Reading an antibody interface with the ParE protein

The target is the plasmid stabilization system protein ParE from an unclassified Imperialibacter, possibly a single domain of it: MGDTRTVVWSMESSKRIEEIKDFIRLKWTEKEVGMFLLDLRKFESIVKKFPYAYPSSPSVPEIRRAVISKHNSVVYQIDDNTVRVLTVFDNLKDNE

The starting binder is an antibody Fv, with a heavy chain (HC) and a light chain (LC): VH: EVQLVESGGGLVKPGGSLKLSCTASGFTFSKKYMSWVRQTPEKRLEWVAFISPDGSETYYPDTVKGRFTISRDNAENTLYLQMSSLKSEDTAIYYCARSRGGAADYWGLGTTLTVSS VL: DIQMTQSPSSLSASLGGRVTITCKASQDIYAILAWYQHKPGKGPRLLIHYADELEPGIPSRFSGSGSGRDYSFSISNLEPEDVATYYCLQFQDVVSFGAGTKLELK

Structure prediction before any mutation:
């Protein structure tokens, strides 16, 4: 595609999104879940047009990391016609 | 059909230099990240370098950083690896590889570098 | 750096059989893992991308699975052309390969 790429969300990323939604519900409300989902939609709209807008992984250039909010980041890879979202995680809590 | 053909391997003394070449065909070379990967005598595979499609960004592991330089000539569909300050640990079969999403999806047959006194 | 522990180092199996190879990462790699087949005198061949996605043209008797730190690769209905060394690769950060598994048929 000339101007935009198809964004594909991996099974791993979908699993992580559900985990983050559940964590938000334990501490906050559905309003904060909605804000998280909006951050993901904003990320998607940016990256489908500007896949190189976010910095690469330190030593694997086709893997990119986007800080999408104070709390969350997205890891994705770029291909000829697609952006594949590989995972979503909490910026302060990527252990256990 | 995707083809990657390496050349330039040989026997070099420690401290020496050598430049490897890889000629690509069967795909739009200028649109692909490219890499070098080596196989040691112990049959281990080790990443050596990545280069962006336009050649403006290059990446290396600490083991070769400062000694190896990856480059490309998109007009000639050719990838290069300039190696200097060679050590015996650099003895390996060197593969030219096309990257797709960070993993190599096509590899050449390799060219052998031997670093020996 | 992310260490990949691949096992076993070698195995022997009968035609038509099934084998499983494992790779364990020193930390979560989020399924950012590939499996390669390498035969002497040839370049490695990508079989599986993102832990479980079969590459175009690769027979369905090859499969992969796993998440987190633990990943598996299986070949069913073993054929003579499957004699090779198999490697896992993580490419989440600072690419690293497993040590390889040499497969032989009896």
């Amino acid at each position: 595609m000339g101007d935009t790429r198809t964004v594909v969300w991996s099974m791993e990323s979908s699993k992580r999104i559900e985990e983050i939604k559940d964590f938000i519900r334990l501490k906050w409300t559905e309003k904060e879940v909605g804000m998280f989902l909006l951050d993901l939609r904003k990320f998607e709209s940016i990256v489908k047009k500007f896949p190189y807008a976010y910095p690469s992984s330190p030593s694997v250039p086709e893997i990119r990391r986007a800080v999408i909010s104070k709390h969350n980041s997205v890891v994705y890879q770029i291909d000829d016609n697609t952006v594949r979202v590989l995972t979503v995680f909490d910026n302060l809590k990527d252990n256990e | 059909e995707v083809q990657l053909v390496e050349s330039g391997g040989g026997l070099v003394k420690p401290g020496g230099s050598l430049k490897l070449s890889c000629t690509a065909s069967g795909f739009t070379f200028s649109k692909k990240y490219m890499s070098w990967v080596r196989q040691t005598p112990e049959k281990r595979l080790e990443w050596v370098a990545f280069i962006s499609p336009d050649g403006s960004e290059t990446y290396y592991p600490d083991t070769v950083k400062g000694r190896f330089t990856i480059s490309r000539d998109n007009a000639e569909n050719t990838l290069y690896l300039q190696m200097s300050s060679l050590k015996s640990e650099d003895t390996a079969i060197y593969y030219c590889a096309r990257s797709r999403g960070g993993a190599a999806d096509y590899w050449g047959l390799g060219t052998t570098l031997t670093v020996s006194s | 750096d992310i260490q990949m522990t691949q096992s076993p180092s070698s195995l022997s199996a009968s035609l038509g059989g099934r084998v499983t190879i494992t790779c364990k990462a020193s930390q979560d790699i989020y399924a950012i893992l590939a499996w390669y087949q390498h035969k002497p005198g040839k370049g490695p061949r990508l079989l599986i991308h993102y832990a479980d996605e079969l590459e175009p043209g690769i027979p369905s008797r090859f499969s992969g699975s796993g998440s987190g730190r633990d990943y598996s690769f299986s070949i069913s209905n073993l054929e003579p052309e499957d004699v090779a060394t198999y490697y896992c690769l993580q490419f989440q950060d600072v690419v690293s390969f497993g040590a390889g598994t040499k497969l032989e048929l009896k």

Residues are numbered sequentially along each chain, without an antibody numbering scheme, and any residue lacking an HC or LC label belongs to the target. All structures and outcomes here come from computation, and none has been measured.

The site includes a target loop from Ser56 to Ile63, a neighbouring strand surface carrying Arg64, Arg65, Val75, Gln77, Arg84, Leu86, Thr87 and Phe89, a helix bearing Glu12, Lys15 and Arg16, and a tail from Asp94 to Glu96. At the start, the HC mainly meets the loop around Pro61 and Glu62, while the LC reaches from Ser59 across the strands to the helix. Each step makes one or more swaps in the baseline, the best design so far, and is judged against it.

The first step, LC Ile32→Arg, is predicted to be strongly deleterious. The isoleucine, in CDR-L1, rests against Leu86, a pairing of two nonpolar side chains. With arginine, the complex can no longer be modelled with confidence, so there are no new contacts to read. A long, charged side chain probably fits poorly against this greasy patch. LC Ile32 stays.

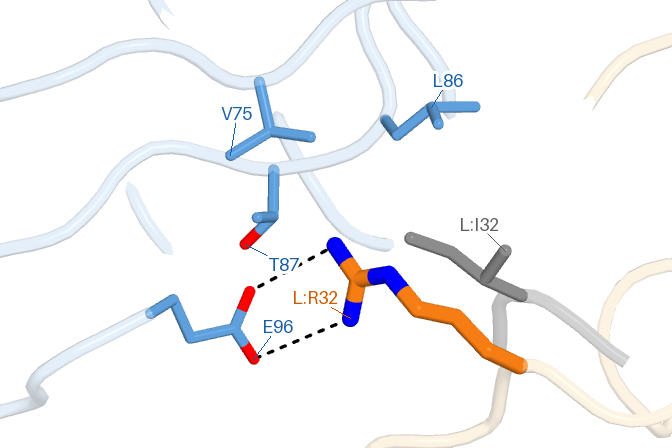
LC Ile32→Arg near Val75, Leu86, Thr87 and Glu96, with the old side chain gray, the new one orange and target residues blue. Here and below, any dashes link polar atoms that lie close in one sampled model; some don't hold up in repeat predictions, and the text doesn't count them.

LC Asp93→Ser, in CDR-L3, is predicted to boost binding. The aspartate hydrogen-bonds to Ser59, whereas serine only brushes Ser57, Pro58, Val60 and Arg65. The gains appear next door. LC Gln92 forms a hydrogen bond to Arg65, and LC Val94 trades its backbone bond to Ser59 for a backbone-to-backbone bond with Pro58, against which it also nestles. A small, uncharged residue may let the whole loop settle more comfortably. This design becomes the baseline.

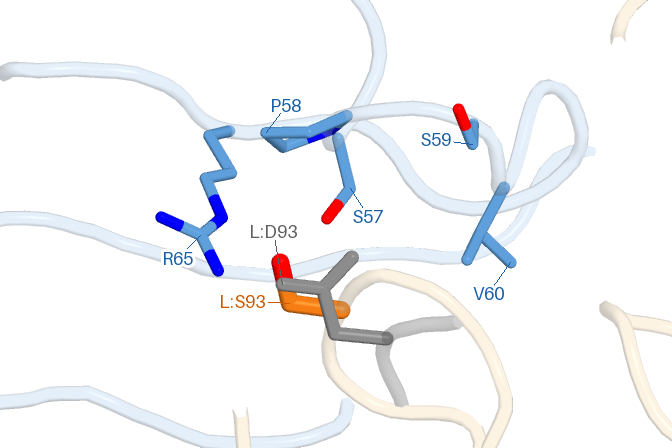
LC Asp93→Ser beside Ser57, Pro58, Ser59, Val60 and Arg65.

For HC Tyr33→Asp + LC Asp28→Asn, the prediction is a large loss of binding. In the baseline, the CDR-H1 tyrosine lies against Pro61 and Glu62, and the CDR-L1 aspartate forms a salt bridge with Arg16. The variant yields no trustworthy arrangement of the complex. Replacing a ring with a negative charge beside Glu62 looks unfavorable, and asparagine cannot pair charges with Arg16, but this step cannot apportion the blame. Neither swap is kept.

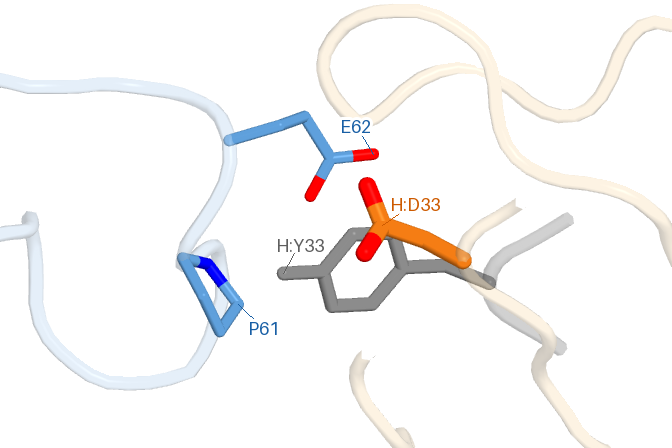
HC Tyr33→Asp, one of the paired swaps, beside Pro61 and Glu62.

LC Val94→Pro is predicted to be deleterious. Valine leans on Pro58 and bonds to it through the backbone, while proline merely grazes Ser59. LC Gln92 also loses its hydrogen bonds to Ser57 and Arg65, and HC Trp47 comes away from Ser59. Proline has no backbone NH to donate and restricts the shape of a loop, either of which could explain the disruption. Valine is retained.

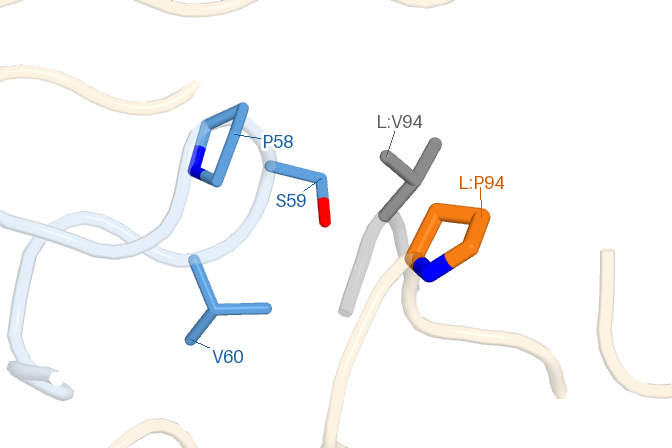
LC Val94→Pro next to Pro58, Ser59 and Val60.

HC Ser99→Arg, in CDR-H3, comes out neutral in the prediction. The serine's hydrogen bond to Glu62 becomes a salt bridge, and LC Tyr30 gains a hydrogen bond to Asp94, but HC Gly101 loses its backbone bond to Glu62. The gains and the loss may cancel. An exposed charge pair also competes with water, so it often adds less than it seems to promise. The baseline is unchanged.

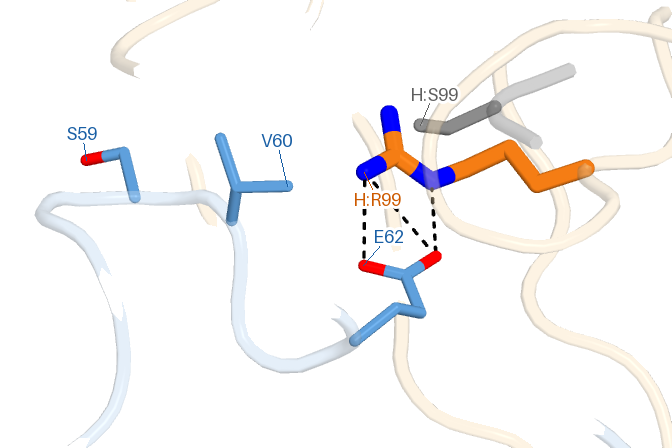
HC Ser99→Arg with Ser59, Val60 and Glu62.

LC Ser93→Pro is expected to diminish binding. Where serine makes only light contact, proline forms backbone hydrogen bonds to Ser57 and Ser59, and HC Phe50 picks up Val60. However, LC Gln92 loses its bonds to Ser57 and Arg65, and LC Val94 loses its backbone pairing with Pro58. The rigid ring seems to improve its own position at its neighbours' expense, so serine stays.

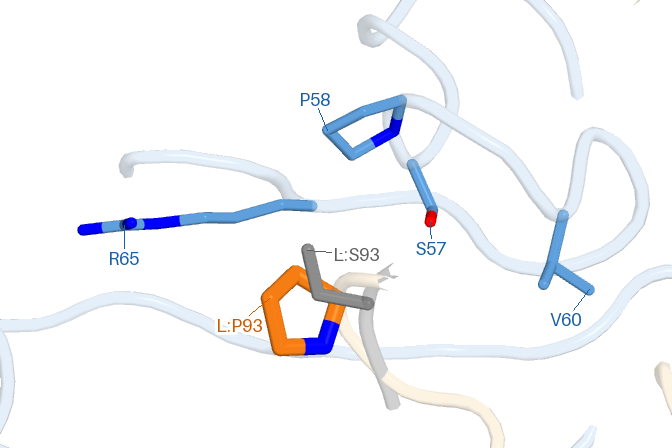
LC Ser93→Pro among Ser57, Pro58, Val60 and Arg65.

HC Tyr59→Ile, in CDR-H2, is predicted to diminish binding sharply. Both side chains sit against Ser59 and Pro61. Farther off, HC Lys32 gains a salt bridge with Asp79 and LC Asp28 loses its bridge with Arg16. These contacts do not explain so large a drop, although a branched side chain may cover Pro61 less well than a flat ring does. The swap is dropped.

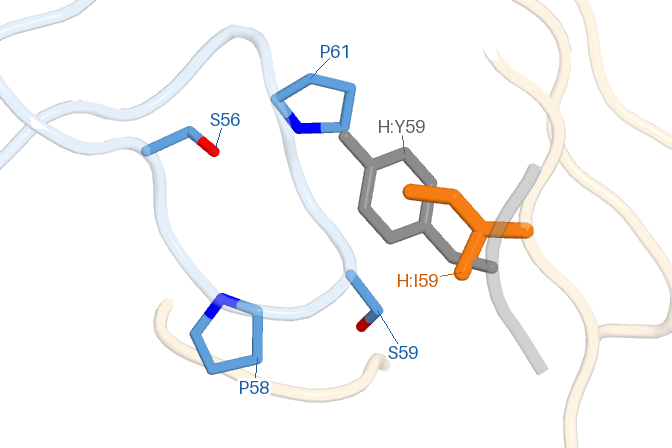
HC Tyr59→Ile facing Ser56, Pro58, Ser59 and Pro61.

LC Gln92→Trp is predicted to be neutral. Glutamine hydrogen-bonds to Arg65 and, through its backbone, to Ser57. Tryptophan instead spreads over Arg65, Val75 and Phe89, while LC Val94 loses both its backbone bond and its side-chain contact with Pro58. The surface evidently accepts an aromatic group, but one this bulky may shift CDR-L3 enough to offset the benefit. The baseline keeps glutamine.

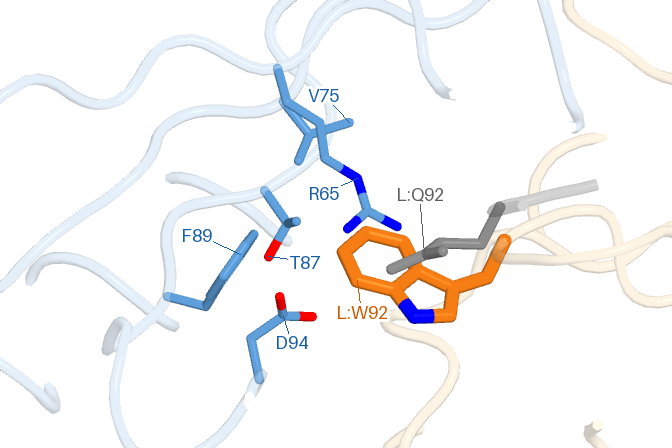
LC Gln92→Trp near Arg65, Val75, Thr87, Phe89 and Asp94.

HC Tyr59→Phe leaves predicted binding about the same. Phenylalanine covers Ser59 and Pro61 as tyrosine does, which suggests that the hydroxyl contributes little. The LC Asp28 bridge to Arg16 and the LC Gln92 bond to Arg65 both disappear without evident cost. Since that bridge also vanishes with isoleucine here, its loss is an unlikely explanation for the earlier drop. Tyrosine remains in place.

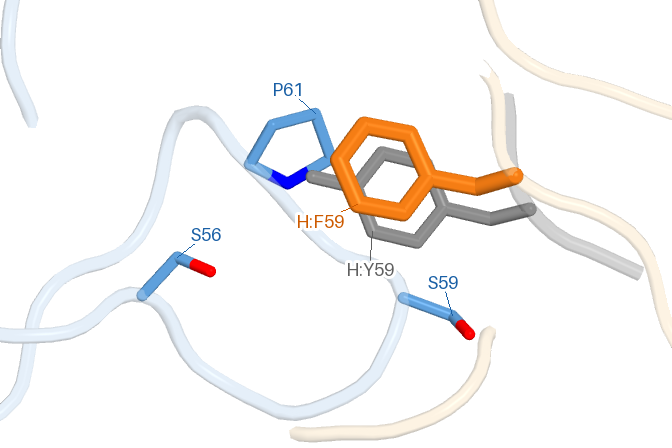
HC Tyr59→Phe alongside Ser56, Ser59 and Pro61.

With HC Tyr59→Ala, the predicted effect is deleterious. Alanine still touches Ser59 but no longer reaches Pro61. In CDR-L3, LC Gln92 loses its bonds to Ser57 and Arg65, and LC Val94 its backbone bond to Pro58. Taken together, the variants at this position point to a need for an aromatic ring, a common partner for proline. Size alone cannot be the reason, because isoleucine fares worse than alanine. The baseline stands.

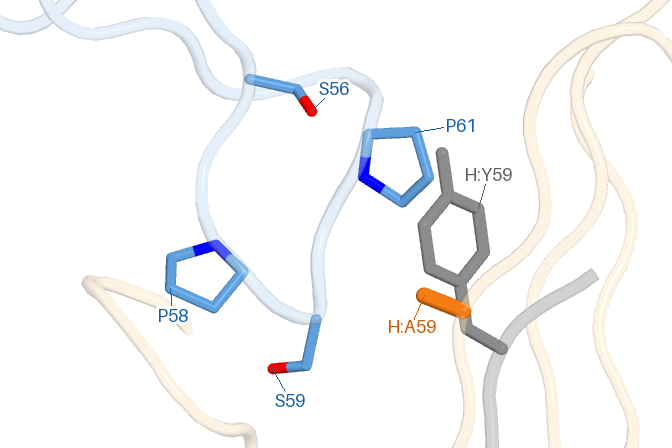
HC Tyr59→Ala opposite Ser56, Pro58, Ser59 and Pro61.

LC Asp28→Gln makes no appreciable difference to predicted binding. The salt bridge with Arg16 goes, and glutamine finds no lasting partner on the target. That bridge therefore appears dispensable, at least when another polar residue takes the position. This also casts suspicion on HC Tyr33→Asp in the earlier pair, though asparagine itself is never tested alone. Aspartate is kept.

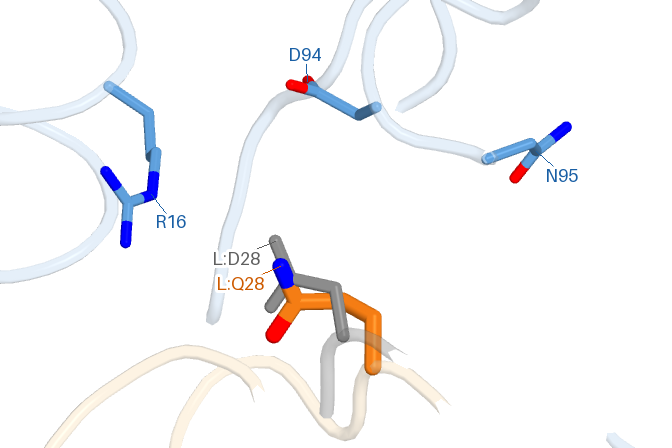
LC Asp28→Gln near Arg16, Asp94 and Asn95.

LC Gln92→Phe is predicted to be beneficial. The backbone bond to Ser57 survives, and glutamine's hydrogen bond to Arg65 gives way to a backbone bond with the same residue. The new ring also lies against Arg65, whose long side chain and flat, charged tip suit an aromatic partner. Unlike tryptophan, phenylalanine leaves LC Val94 engaged with Pro58, so it plausibly adds contact without crowding the loop. It is carried into the baseline.

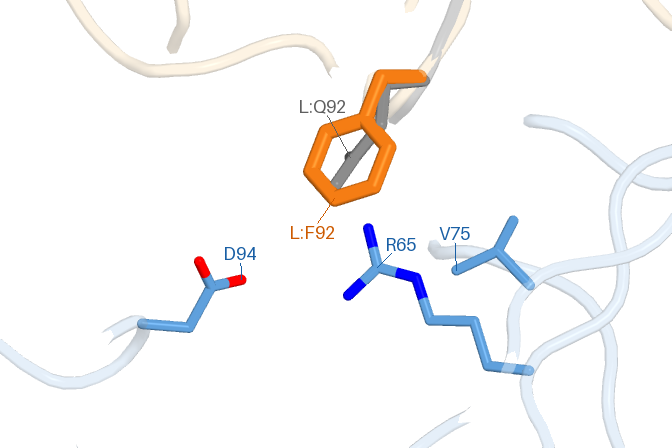
LC Gln92→Phe with Arg65, Val75 and Asp94.

HC Thr58→Ile + HC Ser99→Gly together boost predicted binding. Position 58, in CDR-H2, has no persistent contact with the target before or after. Glycine gives up the serine's hydrogen bond to Glu62 and only skims that residue, but HC Arg100 now bonds to Glu62 through its backbone. HC Phe50 gains contact with Ser59, and LC Phe92 loses its bond to Ser57. Glycine may free CDR-H3 to wrap around the glutamate, and isoleucine may act indirectly, but neither can be credited separately. Both join the baseline.

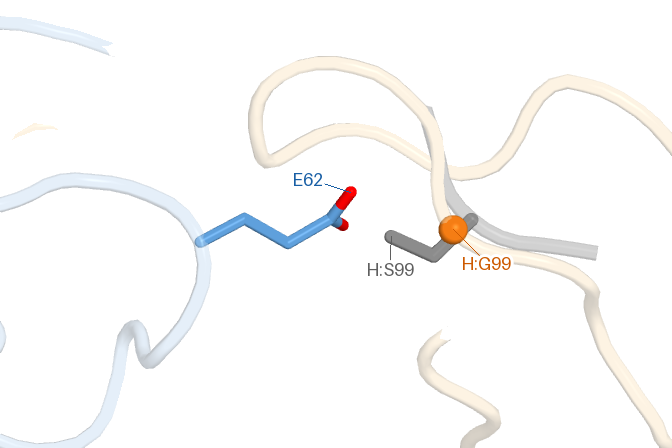
HC Ser99→Gly, one of the paired swaps, beside Glu62.

HC Gly99→Ser + LC Val94→Pro is predicted to diminish binding. The restored serine makes only faint contact with Glu62, much like glycine. Proline again forfeits the backbone bond and close fit with Pro58, and only brushes Ser59. Because the proline swap is deleterious alone in an earlier baseline, it could account for this result, which leaves the value of glycine unsettled. Neither change is adopted.

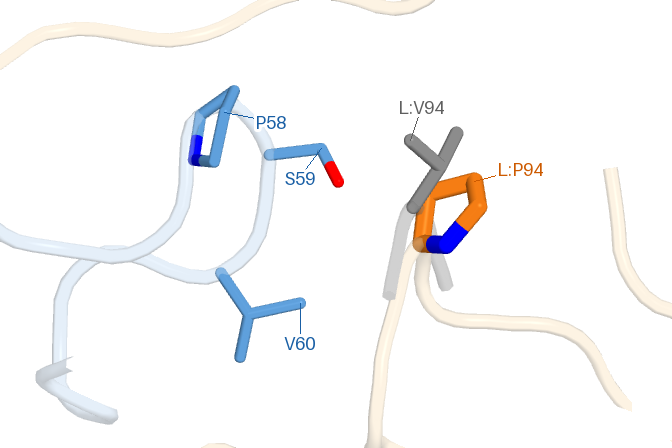
LC Val94→Pro, made together with HC Gly99→Ser, near Pro58, Ser59 and Val60.

LC Asp28→Tyr is predicted to be highly deleterious. The bridge to Arg16 is lost, and tyrosine makes no stable contact in return. LC Ala31 leaves Glu12, and the backbone bond of LC Phe92 moves from Arg65 to Ser57. Glutamine gives up the same bridge harmlessly, so the likelier problem is a bulky ring disturbing how CDR-L1 sits. Aspartate again stays.

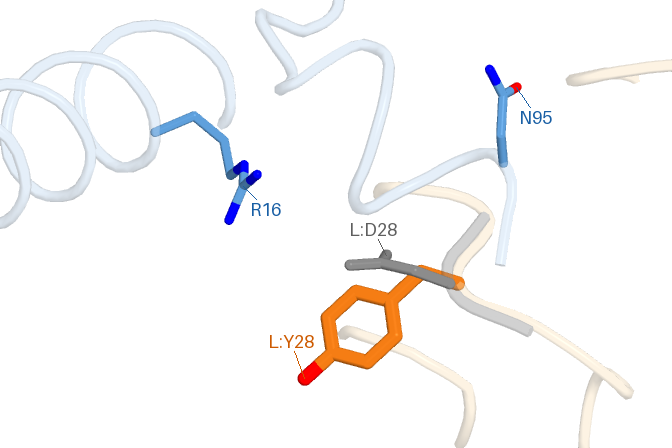
LC Asp28→Tyr beside Arg16 and Asn95.

LC Phe92→Tyr + LC Ser93→Asn brings a steep fall in predicted binding. Tyrosine still rests on Arg65 and adds a hydrogen bond to Asp94, but it loses phenylalanine's contact with Phe89, and its backbone bonds to Ser57 instead of Arg65. Asparagine, like serine, touches the target only lightly, while LC Ser67 gains a bond to Lys15. The hydroxyl may draw the ring away from Phe89, or asparagine may be too large, as aspartate perhaps is. The two effects cannot be separated, and both swaps are discarded.

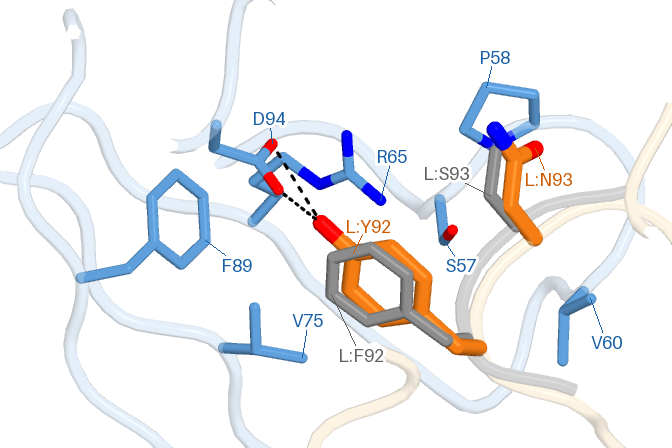
LC Phe92→Tyr + LC Ser93→Asn amid Ser57, Pro58, Val60, Arg65, Val75, Phe89 and Asp94.

The best design overall carries HC Thr58→Ile + HC Ser99→Gly + LC Gln92→Phe + LC Asp93→Ser. It is predicted to bind far better than the starting antibody, although confidence in its modelled interface is only moderate.

Its sequence is: VH: EVQLVESGGGLVKPGGSLKLSCTASGFTFSKKYMSWVRQTPEKRLEWVAFISPDGSEIYYPDTVKGRFTISRDNAENTLYLQMSSLKSEDTAIYYCARGRGGAADYWGLGTTLTVSS VL: DIQMTQSPSSLSASLGGRVTITCKASQDIYAILAWYQHKPGKGPRLLIHYADELEPGIPSRFSGSGSGRDYSFSISNLEPEDVATYYCLQFFSVVSFGAGTKLELK

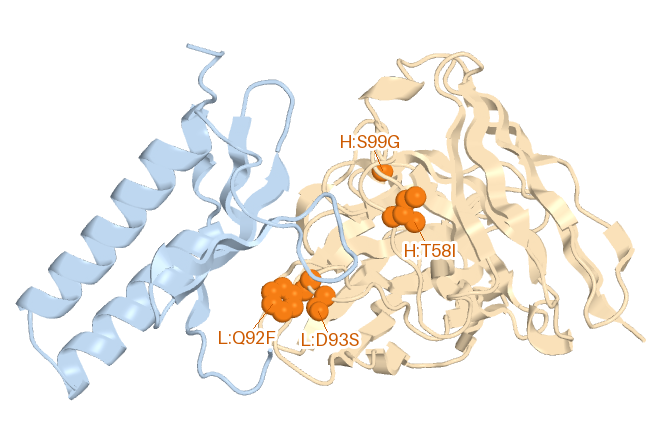
The whole final complex, with the target pale blue, the binder pale orange and side chains that differ from the start as orange spheres.

For this target, the predictions favor a binder that meets the Ser56 to Ile63 loop with aromatic rings and backbone hydrogen bonds. HC position 59 does best with tyrosine or phenylalanine over Ser59 and Pro61, supported by HC Tyr33, HC Trp47 and HC Phe50. Glu62 is held by the backbone of HC Arg100, HC Gly101 and HC Gly102, with glycine at HC 99 favored in combination with isoleucine at HC 58. In CDR-L3, the preferred pattern is phenylalanine at 92 against Arg65 and Phe89, a small serine at 93, and valine at 94 paired with Pro58.

On the strands, the predictions favor keeping nonpolar LC Ile32 against Leu86. LC Tyr30, LC Tyr50, LC Phe91 and the salt bridges from LC Glu53 to Arg84 and HC Glu57 to Arg64 also contribute modelled contacts, but their importance is untested. At LC 28, a polar aspartate or glutamine serves about equally well. The predictions argue against arginine at LC 32, tyrosine at LC 28, proline at LC 93 or 94, and isoleucine or alanine at HC 59. On evidence from paired swaps only, they also discourage aspartate at HC 33 and the combination of tyrosine and asparagine at LC 92 and 93.